# Editing a minibinder against the ParE protein

The target is the plasmid stabilization system protein ParE from Hyphomicrobiales, possibly a single domain of it: MVQVTVAATADADTASILSDLETKAGKATAARYNSLFESVYDRLADYPDSGPLRQALGPNIRIGIVPPYIIIYRHVAADDTVTILRIVHGRREIASRLLGDRS

The starting design is a minibinder of 89 residues: MTKKKKEFIEKAEETLKNVEYQFGGMEGVDLNIAKKLLKDLIKIAKKSENLYDLFVKLEKEYPALFDEDNEDKEMFILILILQVVFEQM

Folding the sequences together gives this model.
């Protein structure tokens, strides 16, 4: 079992997502998504390499999902640590790339 | 612009060949659906003049694709596909 750490950036992403969900869909929905995120983190503690590699995003970068959100994480075997780096809304990311910004 | 469209098609075809590597193990991602969506994406891209035209055509074919309030699971899989293709460009 590896240690799963949530980076400050991902904590901020989570707070924003849960606040938006509470506003749009209510407290029960926000709580459900928080539990879904935590379930992914629990699975990563047991299976840190279960998410597919995304080498273009950087070394050891992998993704998990809680639709419509994408969890970007890093697993460095030497550190025995999974770090949750970002949680993003997939549709927003792709719209930007189709309209021209790929850096 | 034609170079970017050609690169997009090349990377999409490579992704189709490696769909299990790119999407395997992801709960909620049906590989058969991913293959079908990839094949459809390639067909649309081949009919497109450039990446902007591809965007216009995708929006017409899949109106829910960029609707943040839409919970369509297939459109989420299409988003993941697009992300993978663009990552390789």
């Amino acid at each position: 079992m590896v240690q799963v750490t949530v980076a400050a950036t991902a904590d901020a992403d989570t707070a924003s997502i849960l606040s938006d969900l509470e506003t749009k869909a209510g407290k029960a929905t926000a709580a459900r998504y928080n539990s879904l995120f935590e379930s992914v983190y629990d699975r990563l503690a047991d299976y840190p390499d279960s998410g597919p590699l995304r080498q273009a995003l950087g070394p050891n970068i992998r993704i998990g999902i809680v639709p419509p959100y994408i969890i970007i994480y890093r697993h460095v075997a030497a550190d025995d640590t999974v770090t949750i780096l970002r949680i993003v809304h997939g549709r927003r990311e792709i719209a930007s790339r189709l309209l021209g910004d790929r850096s | 612009m034609t170079k970017k469209k050609k690169e997009f098609i090349e990377k999409a075809e490579e992704t189709l060949k490696n769909v299990e590597y790119q999407f395997g193990g992801m709960e909620g991602v049906d590989l058969n659906i991913a293959k079908k969506l990839l094949k459809d994406l390639i067909k649309i891209a081949k009919k497109s003049e450039n990446l902007y035209d591809l965007f216009v055509k995708l929006e017409k074919e899949y109106p829910a694709l960029f609707d943040e309030d839409n919970e369509d699971k297939e459109m989420f899989i299409l988003i993941l596909i697009l992300q993978v293709v663009f990552e390789q460009m």

All structures here are predicted, and every effect on binding is a computed judgment of the modelled interface, not a measurement.

The binder lays helix 4 across a largely hydrophobic surface. Its Phe76, Leu80 and Gln83 cover the area around target Ile65 and Ile70, while its Ile79, Leu82 and Phe86 follow the target helix bearing Ile94 and Leu98. Binder helix 3 meets the end of that helix. Polar contacts border this core: binder Gln22 and Glu87 hold target Arg54, and the loop before helix 4 engages target Arg91 and Arg92.

Each trial alters the best design so far, called the template, and is compared with it. Edited residues always belong to the binder.

1. F23R+E87M. Phe23 in helix 1 grazes target Arg54, while Glu87 in helix 4 forms a salt bridge with that arginine and touches target Leu57. The pair is predicted to be deleterious. The variant cannot be placed reliably, so its contacts are unknown. Adding a positive charge near the arginine while removing a negative one may create repulsion.

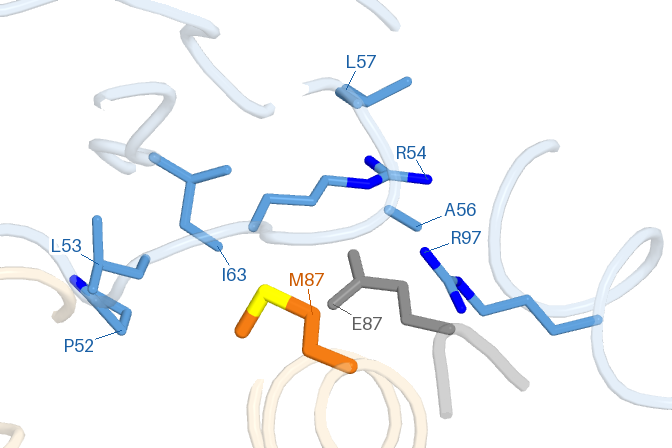
E87M near target Arg54 and Leu57, with the old side chain gray, the new one orange and target residues blue, as in all close-ups. Throughout, dashed lines are the polar contacts of just the one model drawn; the text counts only contacts that most of the models share.

2. L65P+E68D. In the loop before helix 4, the Leu65 backbone hydrogen-bonds to target Arg91, and Glu68 pairs with target Arg92. These edits are expected to reduce affinity, and no dependable binding mode emerges. Proline restricts the backbone and aspartate shortens the acid's reach, so either could misalign the loop.

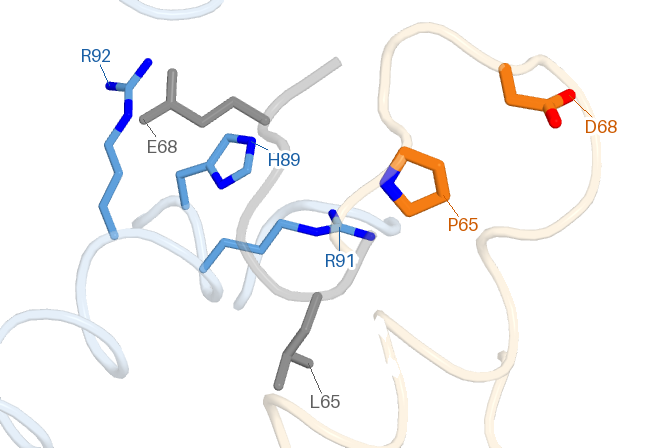
L65P+E68D laid onto the template's pose, beside target His89, Arg91 and Arg92.

3. M26H+F86Y. Loop residue Met26 rests on target Pro52, Ile63 and Ile65, and Phe86 lies against target Arg97 and Leu98. The prediction is deleterious, with the binder's position uncertain. Both edits bring polar groups to greasy contacts, where shedding water may be costly.

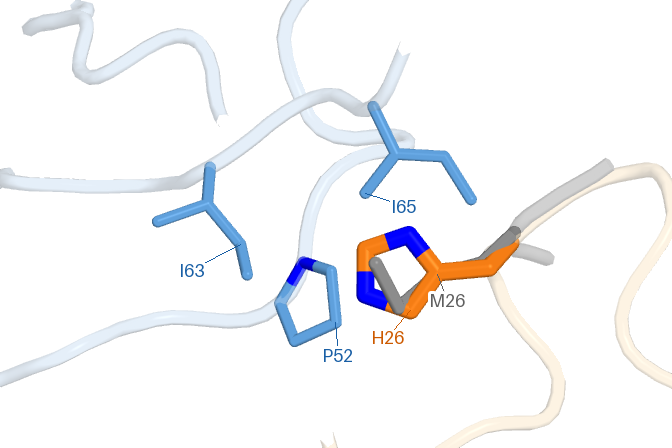
M26H with target Pro52, Ile63 and Ile65.

4. D67Y+F76I. Asp67, in a loop, only brushes target Arg91, whereas Phe76 covers target Ile65, Pro67, Pro68 and Ile70. Affinity is expected to fall. There is no trustworthy complex to inspect, but branched isoleucine may cover this patch less well than a broad ring.

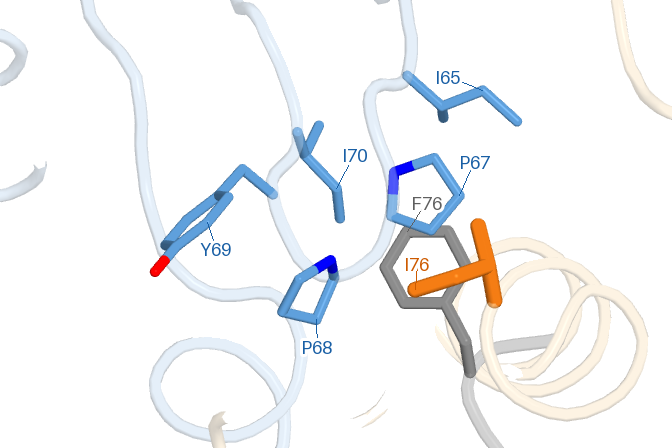
F76I beside target Ile65, Pro67, Pro68 and Ile70.

5. F55K+Q83F. Phe55 in helix 3 contacts target Leu98 and Leu99, and Gln83 in helix 4 sits on target Ile70. The combination is predicted to be strongly beneficial and becomes the template. Lys55 keeps both leucine contacts, and Phe83 reaches target Glu93 as well as Ile70. A ring plausibly suits this mostly nonpolar site better than an amide, though the two edits' contributions cannot be separated.

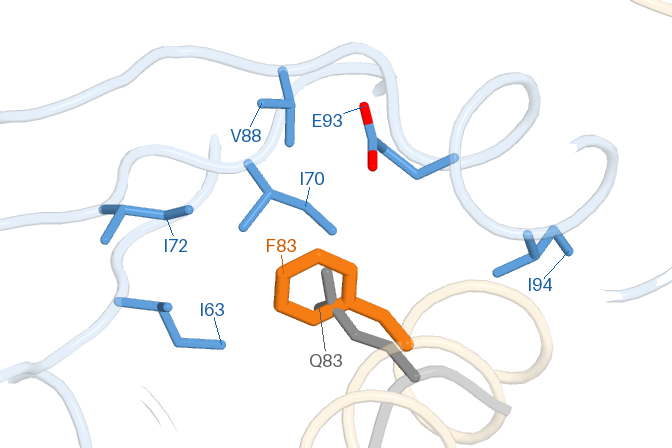
Q83F among target Ile70, Val88, Glu93 and Ile94.

6. F86E+E87D. Phe86 leans on target Arg97 and Leu98, and Glu87 on target Arg54 and Leu57. This trial is expected to reduce affinity. Glu86 gains a salt bridge to Arg97 but loses the backbone hydrogen bond to it. Asp87 keeps the Arg54 bridge but leaves Leu57, and binder Gln22 loses its backbone bond to Arg54. An extra charge pair apparently cannot repay the loss of ring and reach.

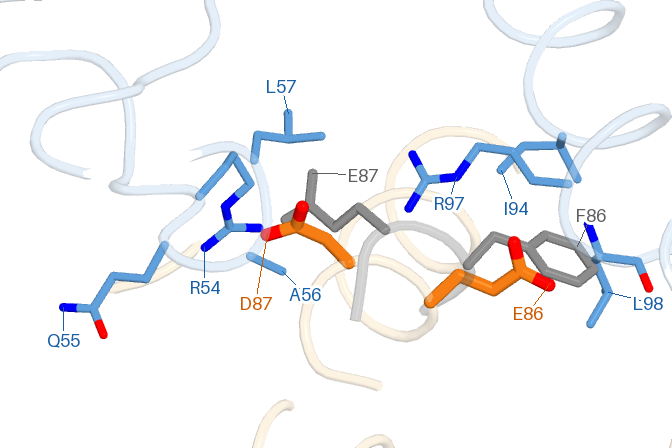
F86E+E87D with target Arg54, Leu57, Arg97 and Leu98.

7. A64G+M75T. Loop residue Ala64 scarcely meets target Arg91, and Met75 in helix 4 has no consistent target partner. A large gain in affinity is predicted, and both edits are carried forward. Thr75 hydrogen-bonds to Arg91, while Gly64 stays marginal. Binder Glu68 adds packing and a backbone bond with target His89, and binder Lys55 reaches target Ala95. The new hydroxyl may secure the arginine, and glycine may let the loop settle.

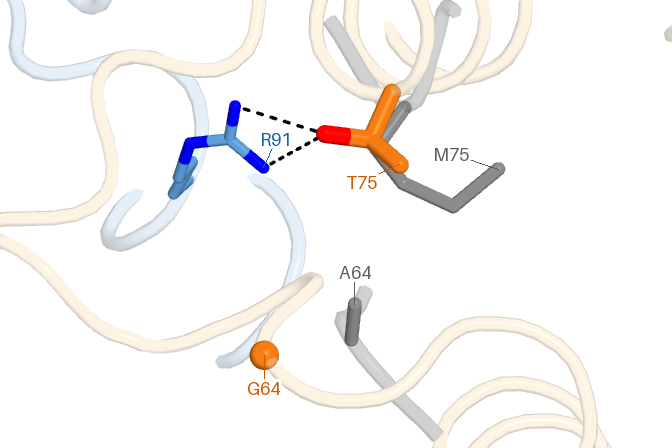
A64G+M75T around target Arg91.

8. K5M+V84Q. Lys5 in helix 1 makes no lasting target contact, and Val84 in helix 4 touches target Arg54. The pair is expected to enhance affinity and joins the template. Gln84 keeps the packing and adds a hydrogen bond to Arg54, which valine's side chain cannot offer. Met5 only skims target Asp101, but binder Thr2 and Asn50 now engage it, so either site could supply the gain.

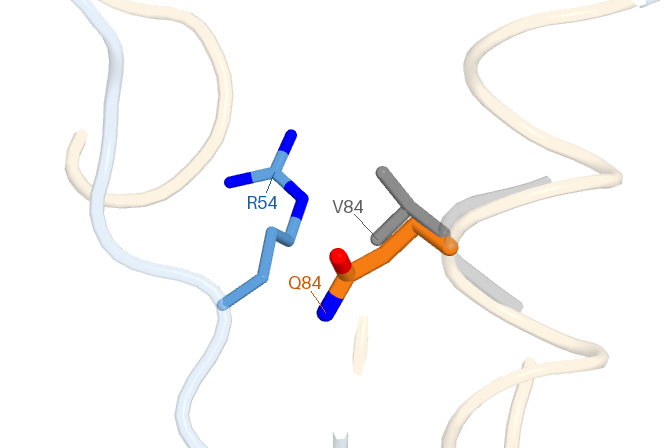
V84Q next to target Arg54.

9. E68Q+E71Y. In the template's loop, Glu68 forms salt bridges with target Lys24 and Arg92, while Glu71 pairs with target Arg32 and hydrogen-bonds to target Tyr33. The edits are predicted to be deleterious. Gln68 hydrogen-bonds to Arg92, and Tyr71 rests on target Tyr33 and Pro68, but the salt bridges are gone. This basic region probably prefers an acidic loop.

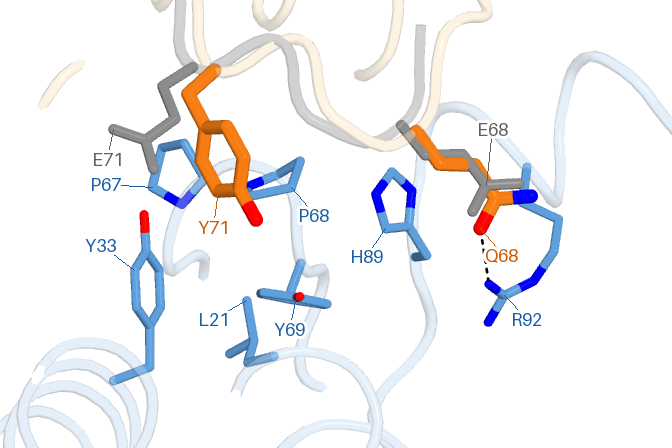
E68Q+E71Y with target Tyr33, Pro68, His89 and Arg92.

10. N50F+E71D. Asn50, just before helix 3, touches target Asp101 and Arg102 and hydrogen-bonds to the backbone of target Ser103. Glu71 holds target Arg32 and Tyr33. Predicted affinity drops sharply, and the binder finds no convincing placement. Phenylalanine cannot reproduce the amide's hydrogen bond, and aspartate may fall short of its partners.

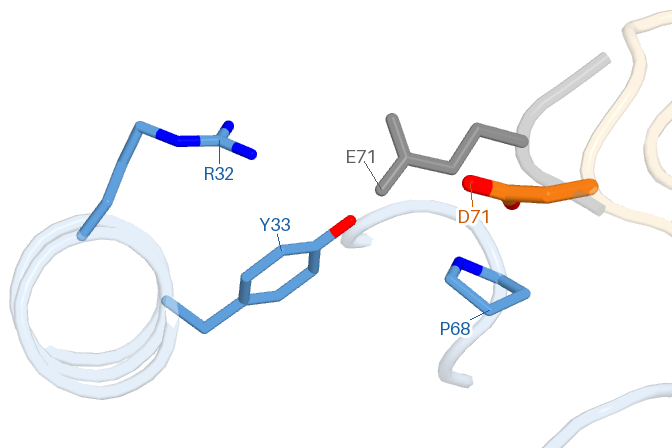
E71D near target Arg32, Tyr33 and Pro68.

11. E27W+L58H. Loop residue Glu27 makes a salt bridge with target Arg43, and Leu58 in helix 3 lightly touches target Leu98. The result is predicted to be strongly deleterious, leaving the complex unresolved. Losing the charge pair may matter, or histidine may disturb the binder's own packing.

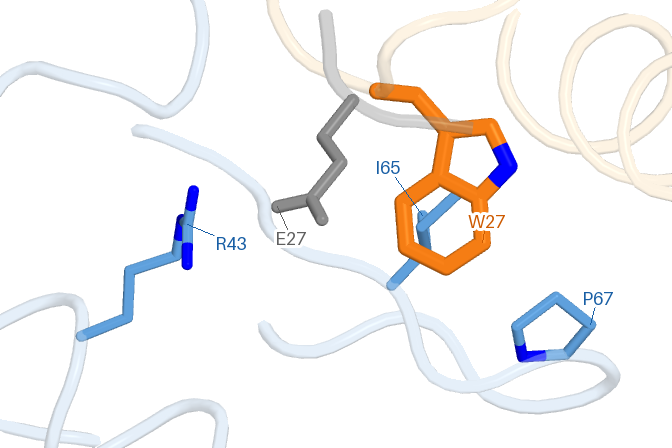
E27W superimposed on the template's pose, with target Arg43, Ile65 and Pro67.

12. F76W+E87S. Phe76 sits on target Ile65, Pro67 and Pro68, while Glu87 bridges to target Arg54 and touches Leu57. The trial is predicted to be neutral, so the template stays. Trp76 adds target Ile70, and binder Phe83 adds target Leu57 and Ile72. Ser87 keeps only Leu57, and the losses elsewhere include the bridge from binder Glu71 to target Arg32. Extra packing may offset the missing charge pairs.

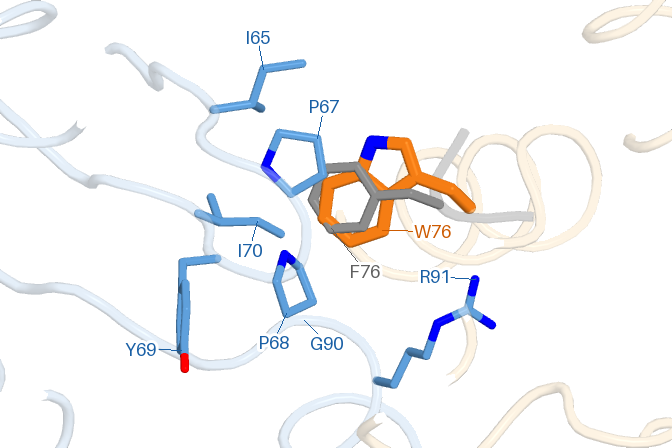
F76W against target Ile65, Pro67, Pro68 and Ile70.

13. K4H+F86W. Lys4 in helix 1 contacts target Asp101, and Phe86 nestles among target Ile94, Arg97 and Leu98. Reduced affinity is expected. His4 hardly reaches Asp101, Trp86 merely grazes Arg97, and binder Thr2, Asn50 and Leu51 lose contacts with Asp101. Tryptophan may be too bulky here, although either edit could loosen the hold on the target's tail.

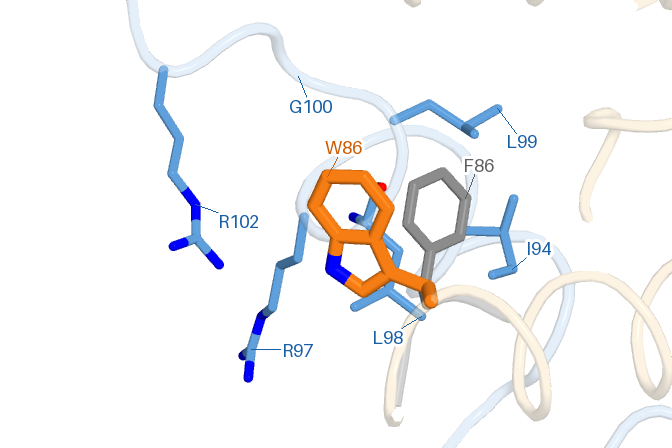
F86W beside target Ile94, Arg97 and Leu98.

14. N50Y+Q84K. Asn50 lies along the target's tail from Asp101 to Ser103, and Gln84 hydrogen-bonds to target Arg54. The pair is expected to reduce affinity greatly, and the modelled arrangement is unreliable. Lysine would put like charges side by side, and tyrosine may not fit where the small amide does.

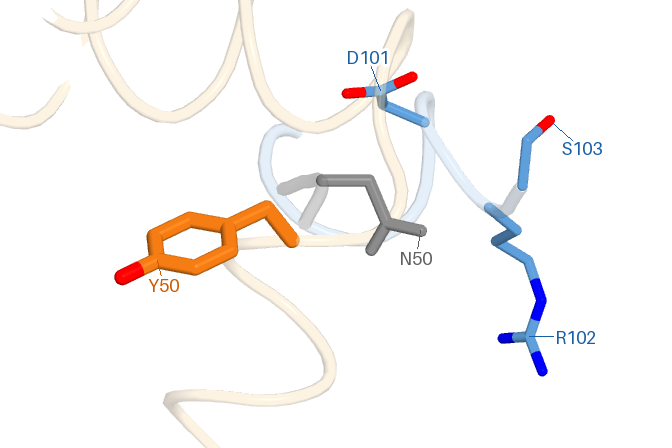
N50Y overlaid on the template's pose, with target Asp101, Arg102 and Ser103.

15. K4S+F76W. Lys4 touches target Asp101, and Phe76 covers target Ile65, Pro67 and Pro68. This combination is predicted to be deleterious. Ser4 retains its contact and Trp76 again reaches target Ile70, but binder Gln22, Asn50 and Glu71 lose interactions with target Arg54, Asp101 and Arg32, respectively. The Arg32 bridge vanishes in both Trp76 variants, suggesting that the larger ring shifts the neighboring loop.

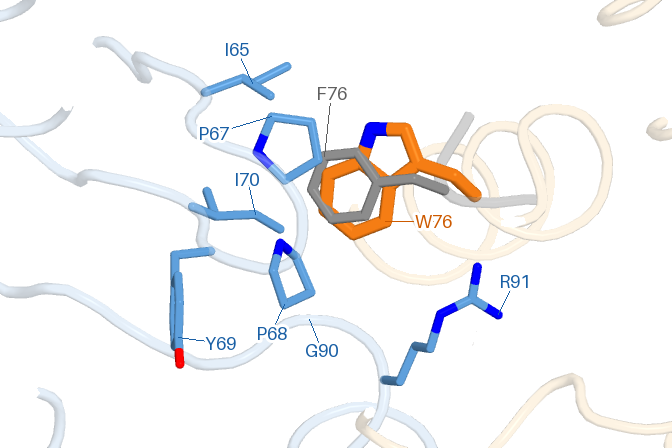
F76W with target Ile65, Pro67, Pro68 and Ile70.

16. Y52F+L82Q. Tyr52 in helix 3 rests on target Leu99 and Arg102 and shares backbone hydrogen bonds with target Leu98 and Asp101. Leu82 in helix 4 meets target Ile94. A large loss of affinity is predicted, with no credible pose. Glutamine is probably a poor partner for isoleucine, though the missing tyrosine hydroxyl may also count.

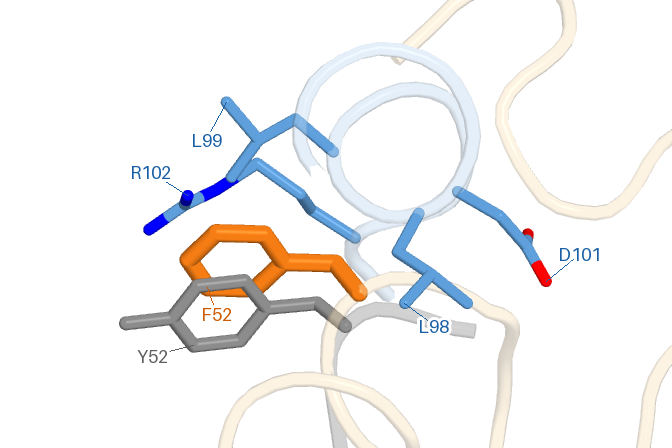
Y52F laid onto the template's pose, near target Leu98, Leu99, Asp101 and Arg102.

17. E27Q+I79W. Glu27 pairs with target Arg43, and Ile79 in helix 4 fits against target Gly90, Arg91 and Ile94. The prediction is strongly deleterious, and the new contacts cannot be read with confidence. Packing against glycine means approaching the backbone closely, which likely leaves little room for tryptophan. Neutralizing Glu27 may add to the cost.

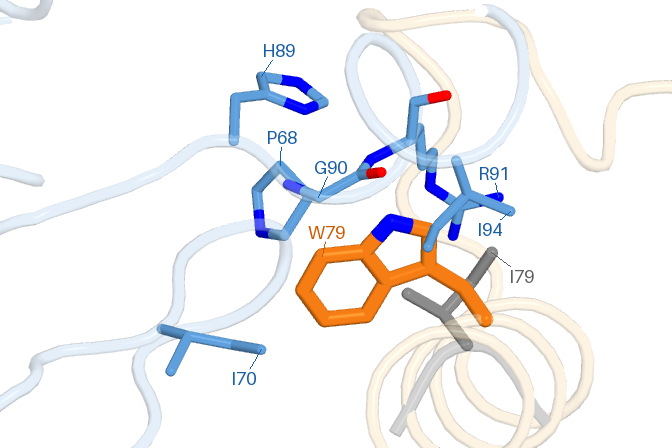
I79W facing target Gly90, Arg91 and Ile94.

18. N50S+F76Q. Asn50 engages target Asp101, Arg102 and Ser103, and Phe76 spans target Ile65, Pro67 and Pro68. The edits are expected to reduce affinity. Ser50 keeps only Asp101 and Gln76 only Pro67, while binder Glu71 releases target Arg32 and Tyr33. Serine seems too short, and glutamine too slender and polar, to maintain these patches.

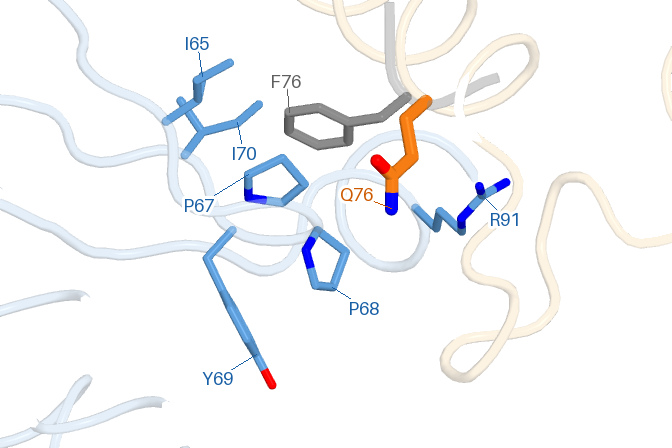
F76Q near target Ile65, Pro67 and Pro68.

19. F66T+Q88W. Loop residue Phe66 covers target Ile94, Ala95 and Leu98, while Gln88 at the end of helix 4 just brushes target Ala56. The pair is predicted to be deleterious. Trp88 settles on Ala56, but Thr66 retains only Ala95, and binder Thr2 and Asn50 lose contacts with target Asp101. Added packing at the rim probably cannot replace a ring in the core.

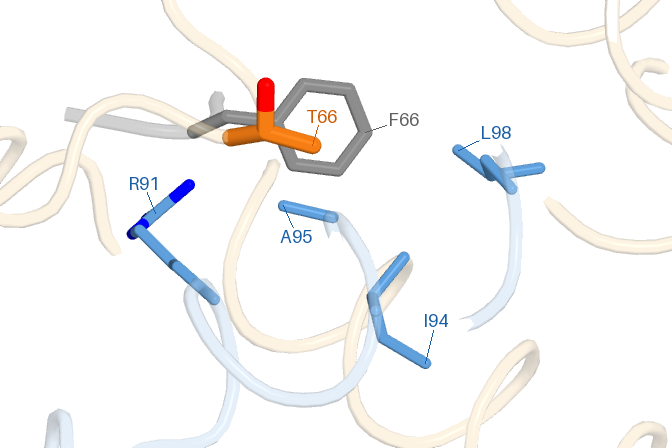
F66T beside target Ile94, Ala95 and Leu98.

The best design overall is the template from trial 8, carrying K5M+F55K+A64G+M75T+Q83F+V84Q. Its interface is modelled with confidence, and it is predicted to bind far better than the start.

Its sequence is: MTKKMKEFIEKAEETLKNVEYQFGGMEGVDLNIAKKLLKDLIKIAKKSENLYDLKVKLEKEYPGLFDEDNEDKETFILILILFQVFEQM

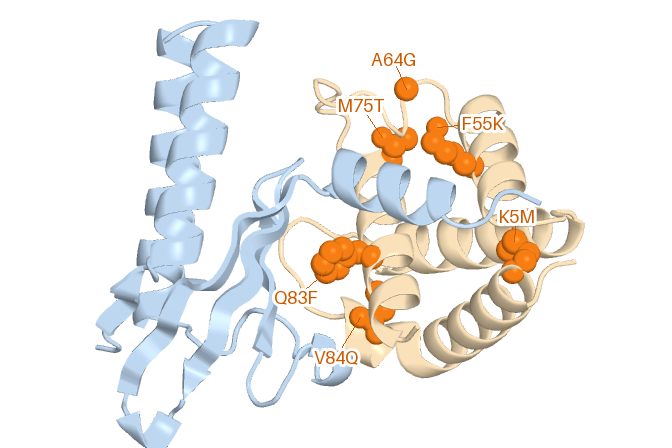
The whole final complex, with the target pale blue, the binder pale orange and side chains that differ from the start as orange spheres.

What does this target want from a binder? Because the edits come in pairs, preferences at single positions are inferences. The predictions favor a closely fitted hydrophobic core: phenylalanines at binder positions 66, 76, 83 and 86, with aliphatic side chains at 79, 80 and 82, covering target Ile65, Ile70, Ile94 and Leu98.

Around that core, they favor acids and hydrogen-bonding groups. Binder Glu27, Glu68 and Glu71 answer target Arg43, Arg92 and Arg32, respectively. Binder Thr75 holds target Arg91, and binder Gln22, Gln84 and Glu87 surround target Arg54, although serine at 87 is tolerated alongside Trp76. Binder Asn50 and the backbone of Leu51 and Tyr52 secure the target's tail.

The predictions disfavor polar replacements in the core, tryptophan at binder positions 79 or 86, aromatic rings at 50, stripping the loops of their acids, and placing positive charge beside target Arg54.